# Substitutions in a minibinder against a DNA ligase BRCT domain

The target was the BRCT domain of DNA ligase from Rubrobacter xylanophilus.

Target sequence: PEEGPLSGRRLVITGTLSRPRSEISDLIEGAGGTVTSSVSRNTDYLVAGENPGSKLERARELGVPVLDEEGLRRLLSGEERPG

Starting binder sequence: RSEVERLLDKIDRYAEYPAARRLKRQFLRELRRARSEKELWKVSDRYEDRFDDLVERINAAEAENEQ

Computed backbone of the complex, before any changes:
């Protein structure tokens, strides 16, 4: 099922993470989220690894919250985030 | 399919654009330098970001030409 802790959320991945981007995308989608390639006002989170580049700057400009891998792990497990 | 093959397929859809062909050459050059599977997927992920940027520029230019 596509329902889960990220149901209805839109995420973008940038930079180099500890595992392949396709694996991270699968985890997000398995939790009900949607992975897109561009940061927009509709993006709920940017997941940033090493050397994140222009997408990080876009997220900062648009006020999109930025997560590292630990932050993503907490969302996937259903742990509560302030906000 | 591997991260490399997935990205190559995406880039090849834009082969009519010289910038995409240049990006592909750079990507393949970096892939030849990789010495492990981990390095291969890391190169692929870095170039996916560069590809996404390129697509945004192409789309913006095409939208302007449509007007």
């Amino acid at each position: 099922p596509e329902e889960g802790p990220l149901s209805g959320r839109r995420l973008v991945i940038t930079g180099t993470l500890s595992r392949p981007r396709s694996e991270i995308s699968d985890l997000i989608e398995g939790a009900g989220g949607t992975v897109t390639s561009s940061v927009s006002r509709n993006t709920d989170y940017l997941v940033a690894g090493e050397n994140p580049g222009s997408k990080l700057e876009r997220a900062r400009e648009l006020g999109v919250p930025v997560l590292d891998e630990e932050g993503l792990r907490r969302l996937l497990s259903g742990e509560e985030r302030p906000g | 399919r591997s991260e490399v093959e997935r990205l190559l397929d995406k880039i090849d859809r834009y082969a009519e654009y010289p910038a995409a062909r240049r990006l592909k050459r750079q990507f393949l050059r970096e892939l030849r330098r990789a010495r492990s599977e981990k390095e291969l997927w890391k190169v692929s992920d870095r170039y996916e970001d560069r590809f996404d940027d390129l697509v945004e520029r192409i789309n913006a230019a095409e939208a302007e030409n449509e007007q």

All structures here were computed rather than measured, so every effect on binding should be read as a prediction.

1. The first candidate carried N59->E, in the binder's third helix, where the asparagine had no stable contact with the target. Predicted binding was essentially unchanged, and the starting sequence remained the working design. The glutamate found no partner either, which probably explained why the added charge mattered so little.

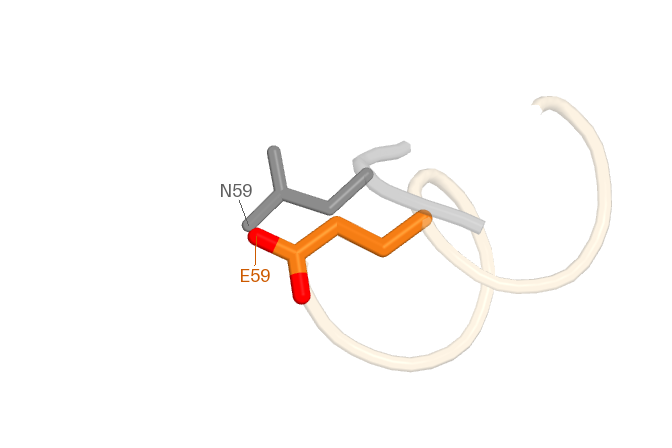
N59->E, with the old side chain in gray and the new in orange; target residues, blue in close-ups, are too distant to appear here. These views use one predicted model apiece and draw its polar contacts as dashes; the text counts only contacts that most of the models share.

2. D45->Y replaced a third-helix aspartate that lay against target R21 and shared hydrogen bonds with it, involving the backbone of each residue. The result was a predicted loss, and the substitution was dropped. Tyrosine spread across target G15, T16, L17, R19, P20 and R21, and hydrogen-bonded to the backbones of R19 and R21. Wider contact did not mean a better fit, perhaps because the ring crowded a place where the helix ran close to the target.

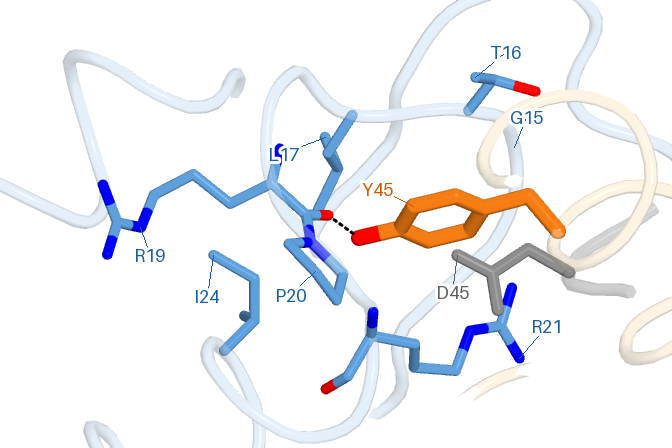
D45->Y beside target G15, T16, L17, R19, P20, R21 and I24.

3. This candidate combined E3->D + L31->V. Binder E3, in the first helix, rested against target P20 and S22 and hydrogen-bonded to both the side chain and backbone of S22; L31, in the second helix, had no lasting target contact. The pair gave a predicted gain and became the working design. D3 kept only the bond to the S22 side chain, V31 stayed off the interface, and binder E56 lost its salt bridge to target R58. These contacts did not explain the gain, and neither substitution could be credited alone.

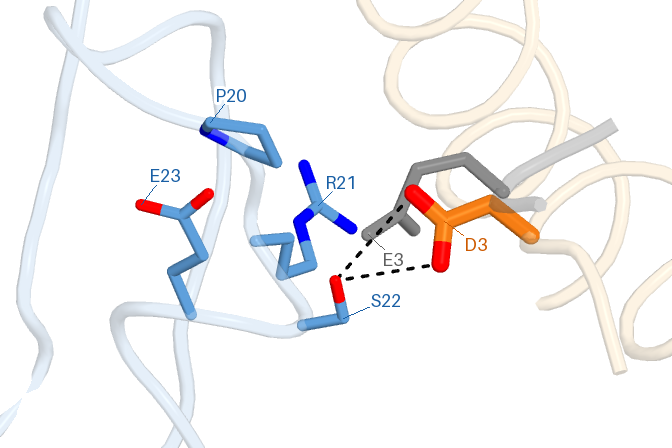
E3->D with target P20, R21, S22 and E23.

4. D45->E + D53->G changed two third-helix aspartates, the first hydrogen-bonded to target R21 and the second to target S54. A large predicted loss followed, and both were discarded. The binder could not be placed reliably on the target, so no new contacts could be read. Glutamate may have been too long, while glycine removed a hydrogen-bonding side chain and may have loosened the helix.

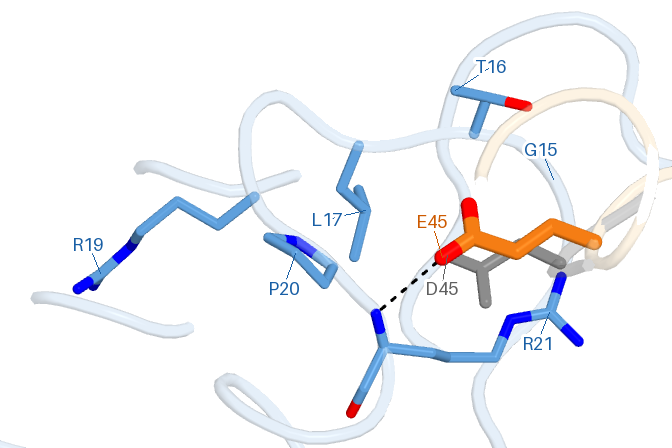
D45->E near target G15, T16, L17 and R19 to R21.

5. D53->Q, made alone, exchanged the binder's partner for target S54 for a longer, neutral amide. It was set aside after a large predicted loss, again with no dependable model of the complex. Glutamine can form hydrogen bonds and suits a helix, so the result suggested a need for aspartate's charge or short reach, both also missing from the earlier glycine.

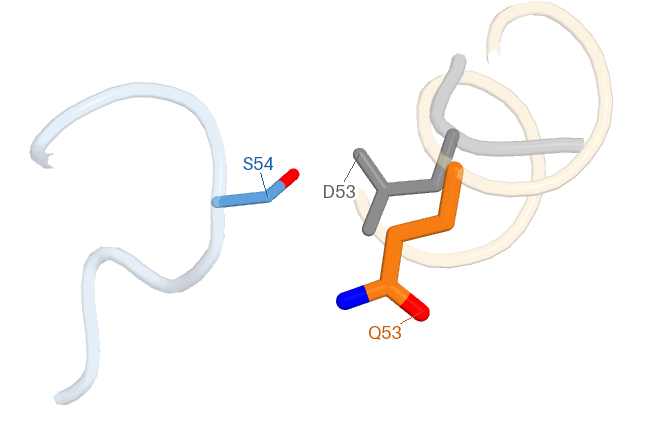
D53->Q next to target S54.

6. In D45->M + N59->R, both on the third helix, the aspartate had engaged target R21 and the asparagine had lacked a regular partner. The candidate showed a predicted loss and was not kept. M45 touched target T16, L17, P20 and R21 without the former hydrogen bonds, and R59 only grazed target S38. Bulk at position 45 was again a plausible cause, although the arginine's share could not be separated.

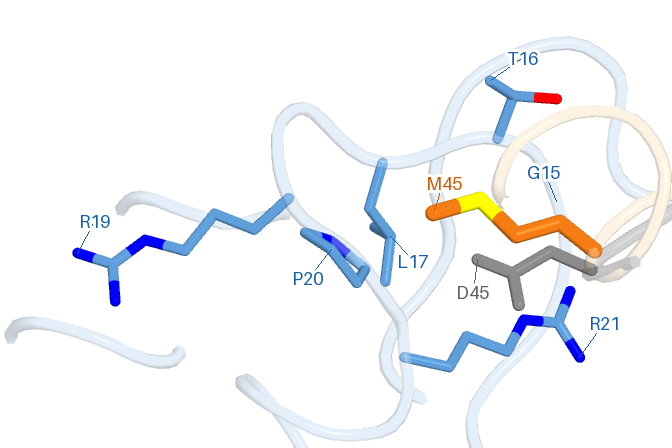
D45->M among target G15, T16, L17 and R19 to R21.

7. L40->K put a charged side chain in place of a third-helix leucine that made no sustained target contact. It produced a predicted gain and joined the working design. The lysine did not engage the target either, but the salt bridge between binder E56 and target R58 returned. Any benefit was presumably indirect, perhaps through a surface better suited to water or a small shift of the helix.

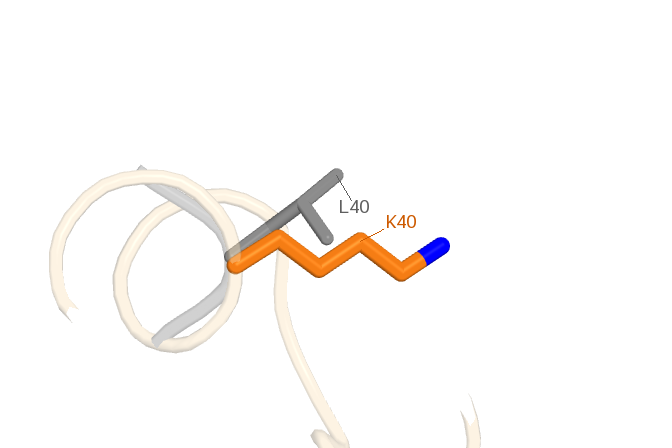
L40->K, with no target residue near enough to show.

8. D3->W introduced a large aromatic ring where the binder's first helix hydrogen-bonded to target S22. The predicted loss was large, so D3 stayed. Tryptophan leaned on target P20 but made no bond to S22. Aspartate and the original glutamate had both accepted a hydrogen bond there, and nonpolar contact appeared to be a poor replacement.

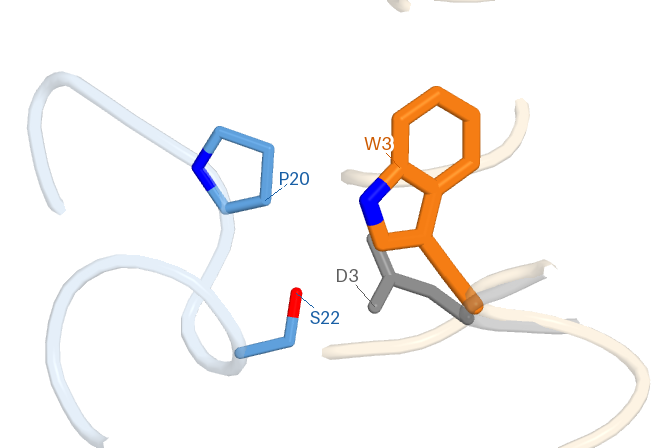
D3->W with target P20 and S22.

9. R46->K + E48->Q altered two third-helix residues: R46 brushed target T16, and E48 formed a salt bridge with target R21. Together they brought a predicted loss, leaving the working design as it was. K46 held no regular contact, while Q48 lay against R21 without a charge to pair with it. Losing the salt bridge was the likelier cause, though neither substitution was tested alone.

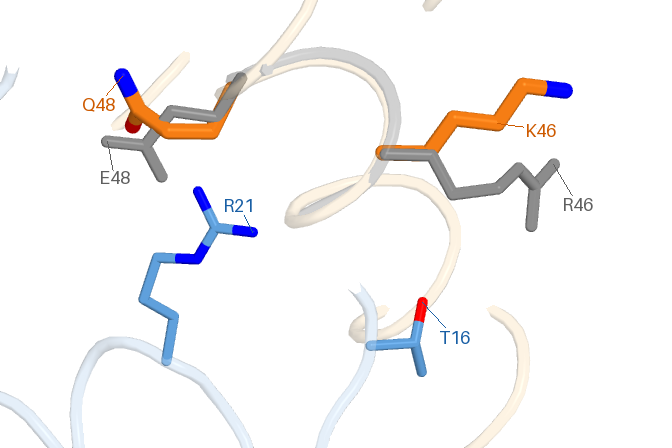
R46->K + E48->Q with target T16 and R21.

10. D45->A trimmed the third-helix aspartate that hydrogen-bonded to target R21 down to a methyl side chain. This yielded a predicted gain and was carried forward. Alanine still touched R21 and kept the bond made by its own backbone. Binder D3 gained contact with target P20 and hydrogen bonds to the backbones of R21 and S22, while binder E56 lost its salt bridge to target R58. A small residue probably let the binder settle closer, consistent with the losses in candidates bearing tyrosine, glutamate or methionine here.

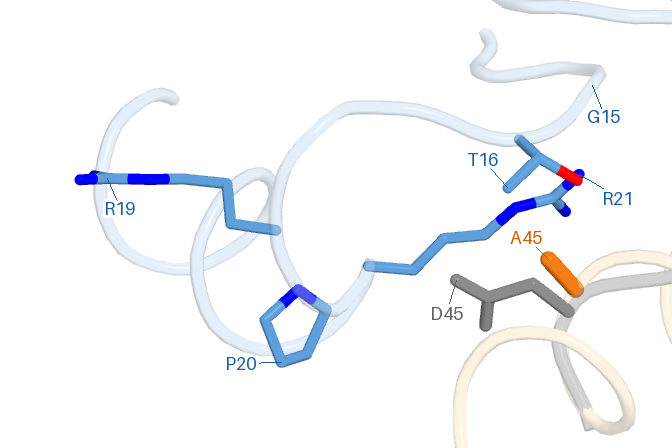
D45->A facing target G15, T16, R19, P20 and R21.

11. A15->L + E64->A changed a binder loop residue and one late in the third helix, neither in steady contact with the target. There was no clear predicted gain or loss, and the pair was not adopted. Both new side chains also stayed off the interface, so their greater hydrophobicity apparently had no target surface to act on.

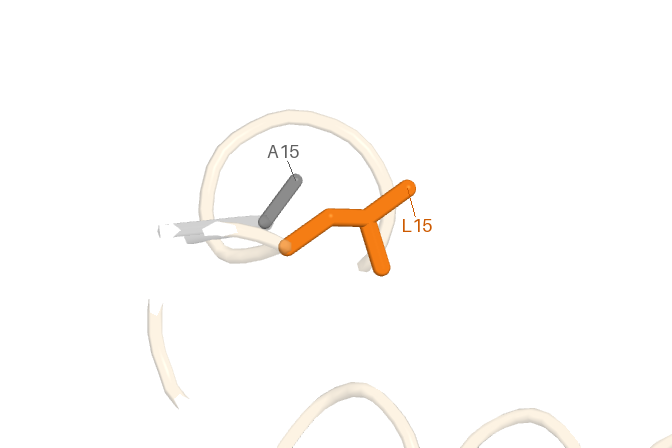
A15->L, with the target too far away to be drawn.

12. R1->M replaced the binder's first residue, which lay ahead of the first helix without a target partner. The prediction held about level, and R1 was retained. Methionine was equally unengaged, suggesting that the arginine's charge contributed little.

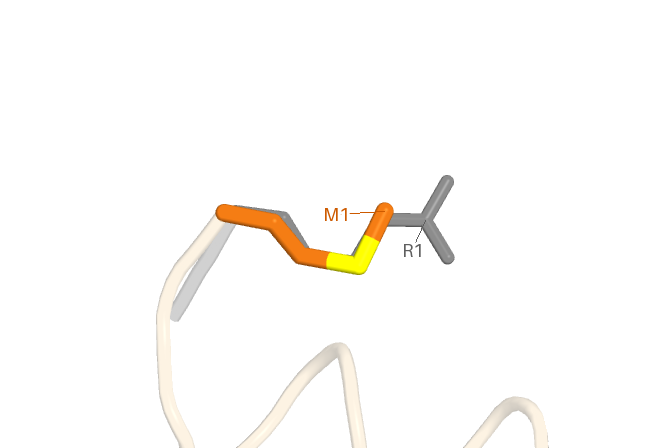
R1->M, with no target residue in range.

13. E56->A removed the third-helix carboxylate that hydrogen-bonded to target S38. Modelled binding hardly moved, and the working design kept E56. Alanine made no lasting contact, while binder K10 picked up a hydrogen bond to target S37. Either the S38 bond was worth little or the new one compensated for it.

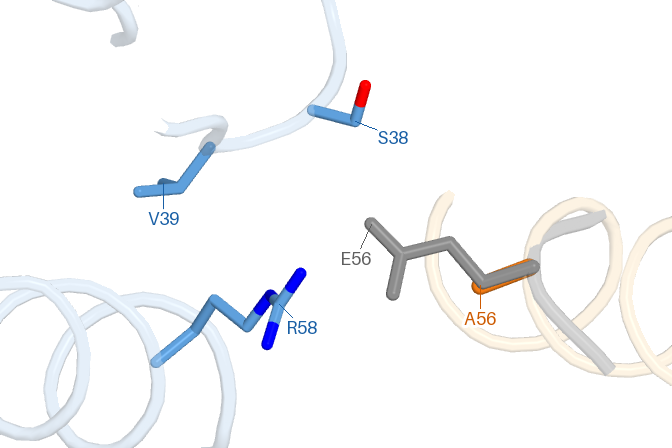
E56->A near target S38, V39 and R58.

14. I58->L + E64->A involved two third-helix residues with no persistent target contact. The candidate was predicted to bind about as well as the working design and did not replace it. Neither new residue engaged the target, but binder K10 bonded to target S37 as binder E56 let go of target S38. That exchange of polar contacts seemed roughly neutral.

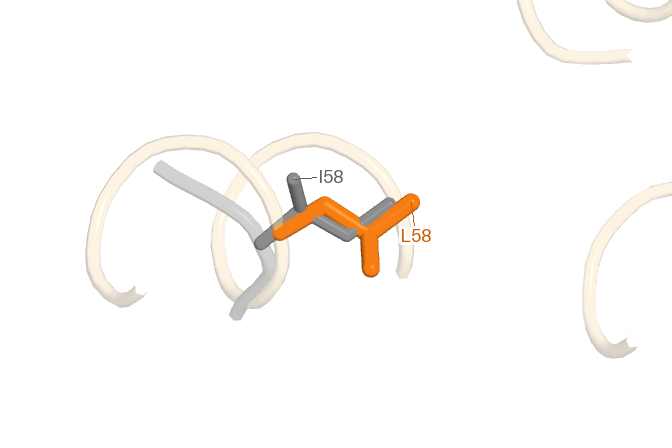
I58->L, with no target residue close by.

15. R57->E reversed the charge of a third-helix residue that had no regular partner on the target. Neither a gain nor a loss was evident in the prediction, so R57 remained. The glutamate also went unpaired, suggesting that extra negative charge offered little unless it faced a suitable group.

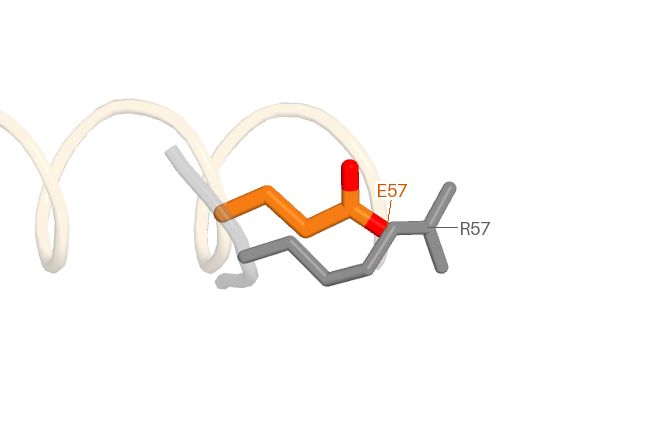
R57->E, without any target residue near enough to draw.

16. D3->H + E56->P changed the first and third helices. Binder D3 touched target P20 and S22 and hydrogen-bonded to the S22 side chain and the R21 and S22 backbones; binder E56 bonded to target S38. The candidate suffered a large predicted loss and was rejected. H3 retained only contact with P20, and P56 had no stable partner. Since alanine had been tolerated at 56, the likelier causes were the lost bonds at position 3, distortion of the helix by proline, or both.

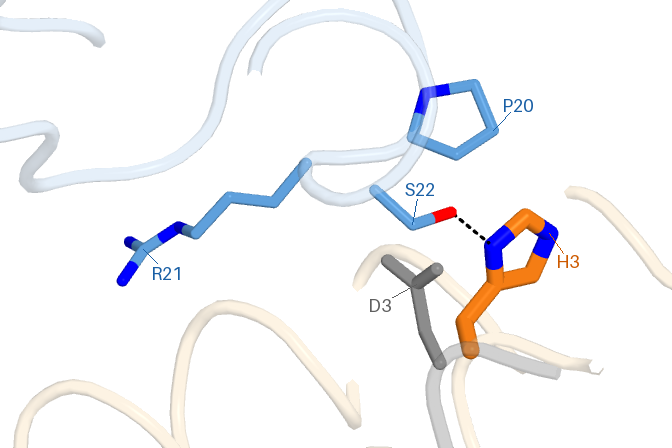
D3->H alongside target P20, R21 and S22.

17. Y47->W enlarged a third-helix aromatic residue that did not consistently touch the target. Predicted binding stayed much the same, and tyrosine was kept. Tryptophan remained outside the interface too. The bond from binder K10 to target S37 appeared once more without a gain, hinting that it carried little weight.

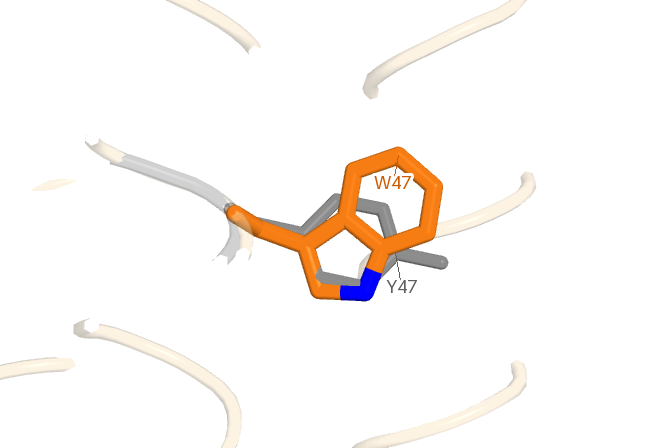
Y47->W, with no nearby target residue to display.

18. D3->L + R6->E fell within the first helix, where D3 held its hydrogen bonds to target R21 and S22 and R6 lightly touched S22. The outcome was a large predicted loss, and neither substitution was taken up. No trustworthy bound arrangement emerged. Leucine's side chain cannot accept hydrogen bonds, which fitted the earlier losses at position 3, but the charge reversal at 6 may also have contributed.

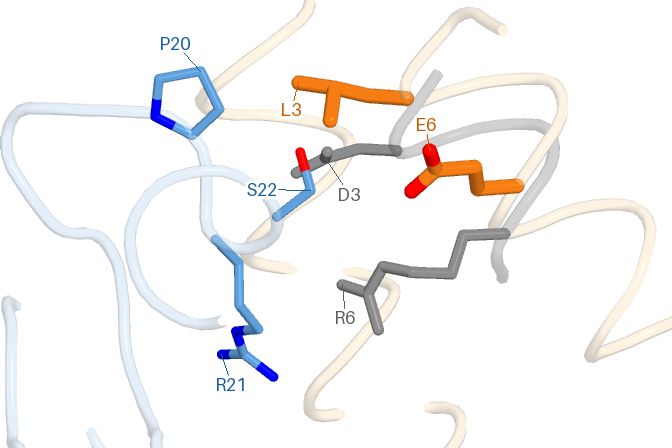
D3->L + R6->E with target P20, R21 and S22.

19. W41->N replaced a third-helix tryptophan that covered target L17, S18, R19 and P20. A predicted loss resulted, and W41 stayed. Asparagine reached only P20, so the broad ring probably supplied a coverage of this target loop that a small polar side chain could not.

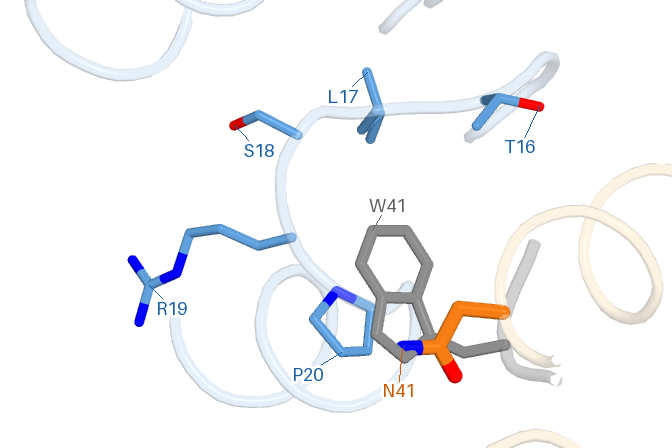
W41->N against target T16, L17, S18, R19 and P20.

The best design overall was candidate 10, carrying E3->D + L31->V + L40->K + D45->A. It showed a large predicted gain over the start, with a confidently modelled interface.

Final binder sequence: RSDVERLLDKIDRYAEYPAARRLKRQFLREVRRARSEKEKWKVSARYEDRFDDLVERINAAEAENEQ

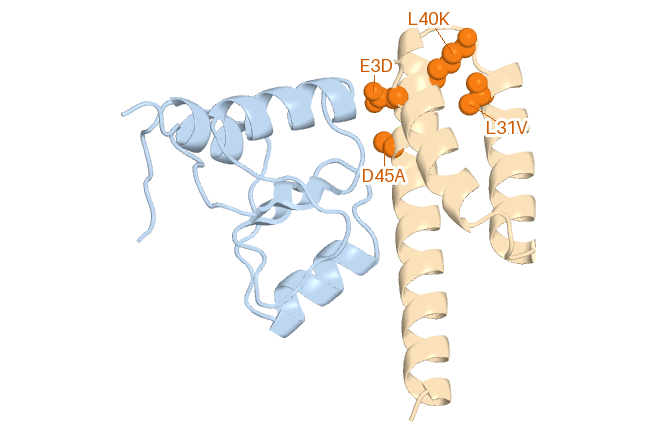
The final complex, with the target in pale blue, the binder in pale orange and the side chains that differ from the start as orange spheres.

The predictions favored a binder that fitted closely around the target stretch from T14 to S22. At binder position 3 they favored aspartate, accepting hydrogen bonds from target R21 and S22. Position 41 did better with a broad aromatic ring over the target loop, and position 45 did best with alanine, apparently because space beside target R21 was limited.

Acidic residues along the third helix carried much of the remaining modelled interface. Binder E48 paired with target R21, and binder D53 bonded to target S54, where even glutamine brought a large predicted loss. Binder D49 bridged target R21 and K55 and bonded to T14 and G15, binder D52 paired with target K55, and binder K42 rested on target T16. These three were never substituted, so their importance was inferred from contacts alone. Binder E56 was more dispensable, and most changes away from the interface were neutral, although lysine at 40 helped.

The predictions argued against bulk at 45, aromatic or nonpolar residues at 3, shrinking 41 and replacing the aspartate at 53. Less directly, from paired substitutions, they also disfavored neutralizing E48 and putting glycine or proline into the third helix.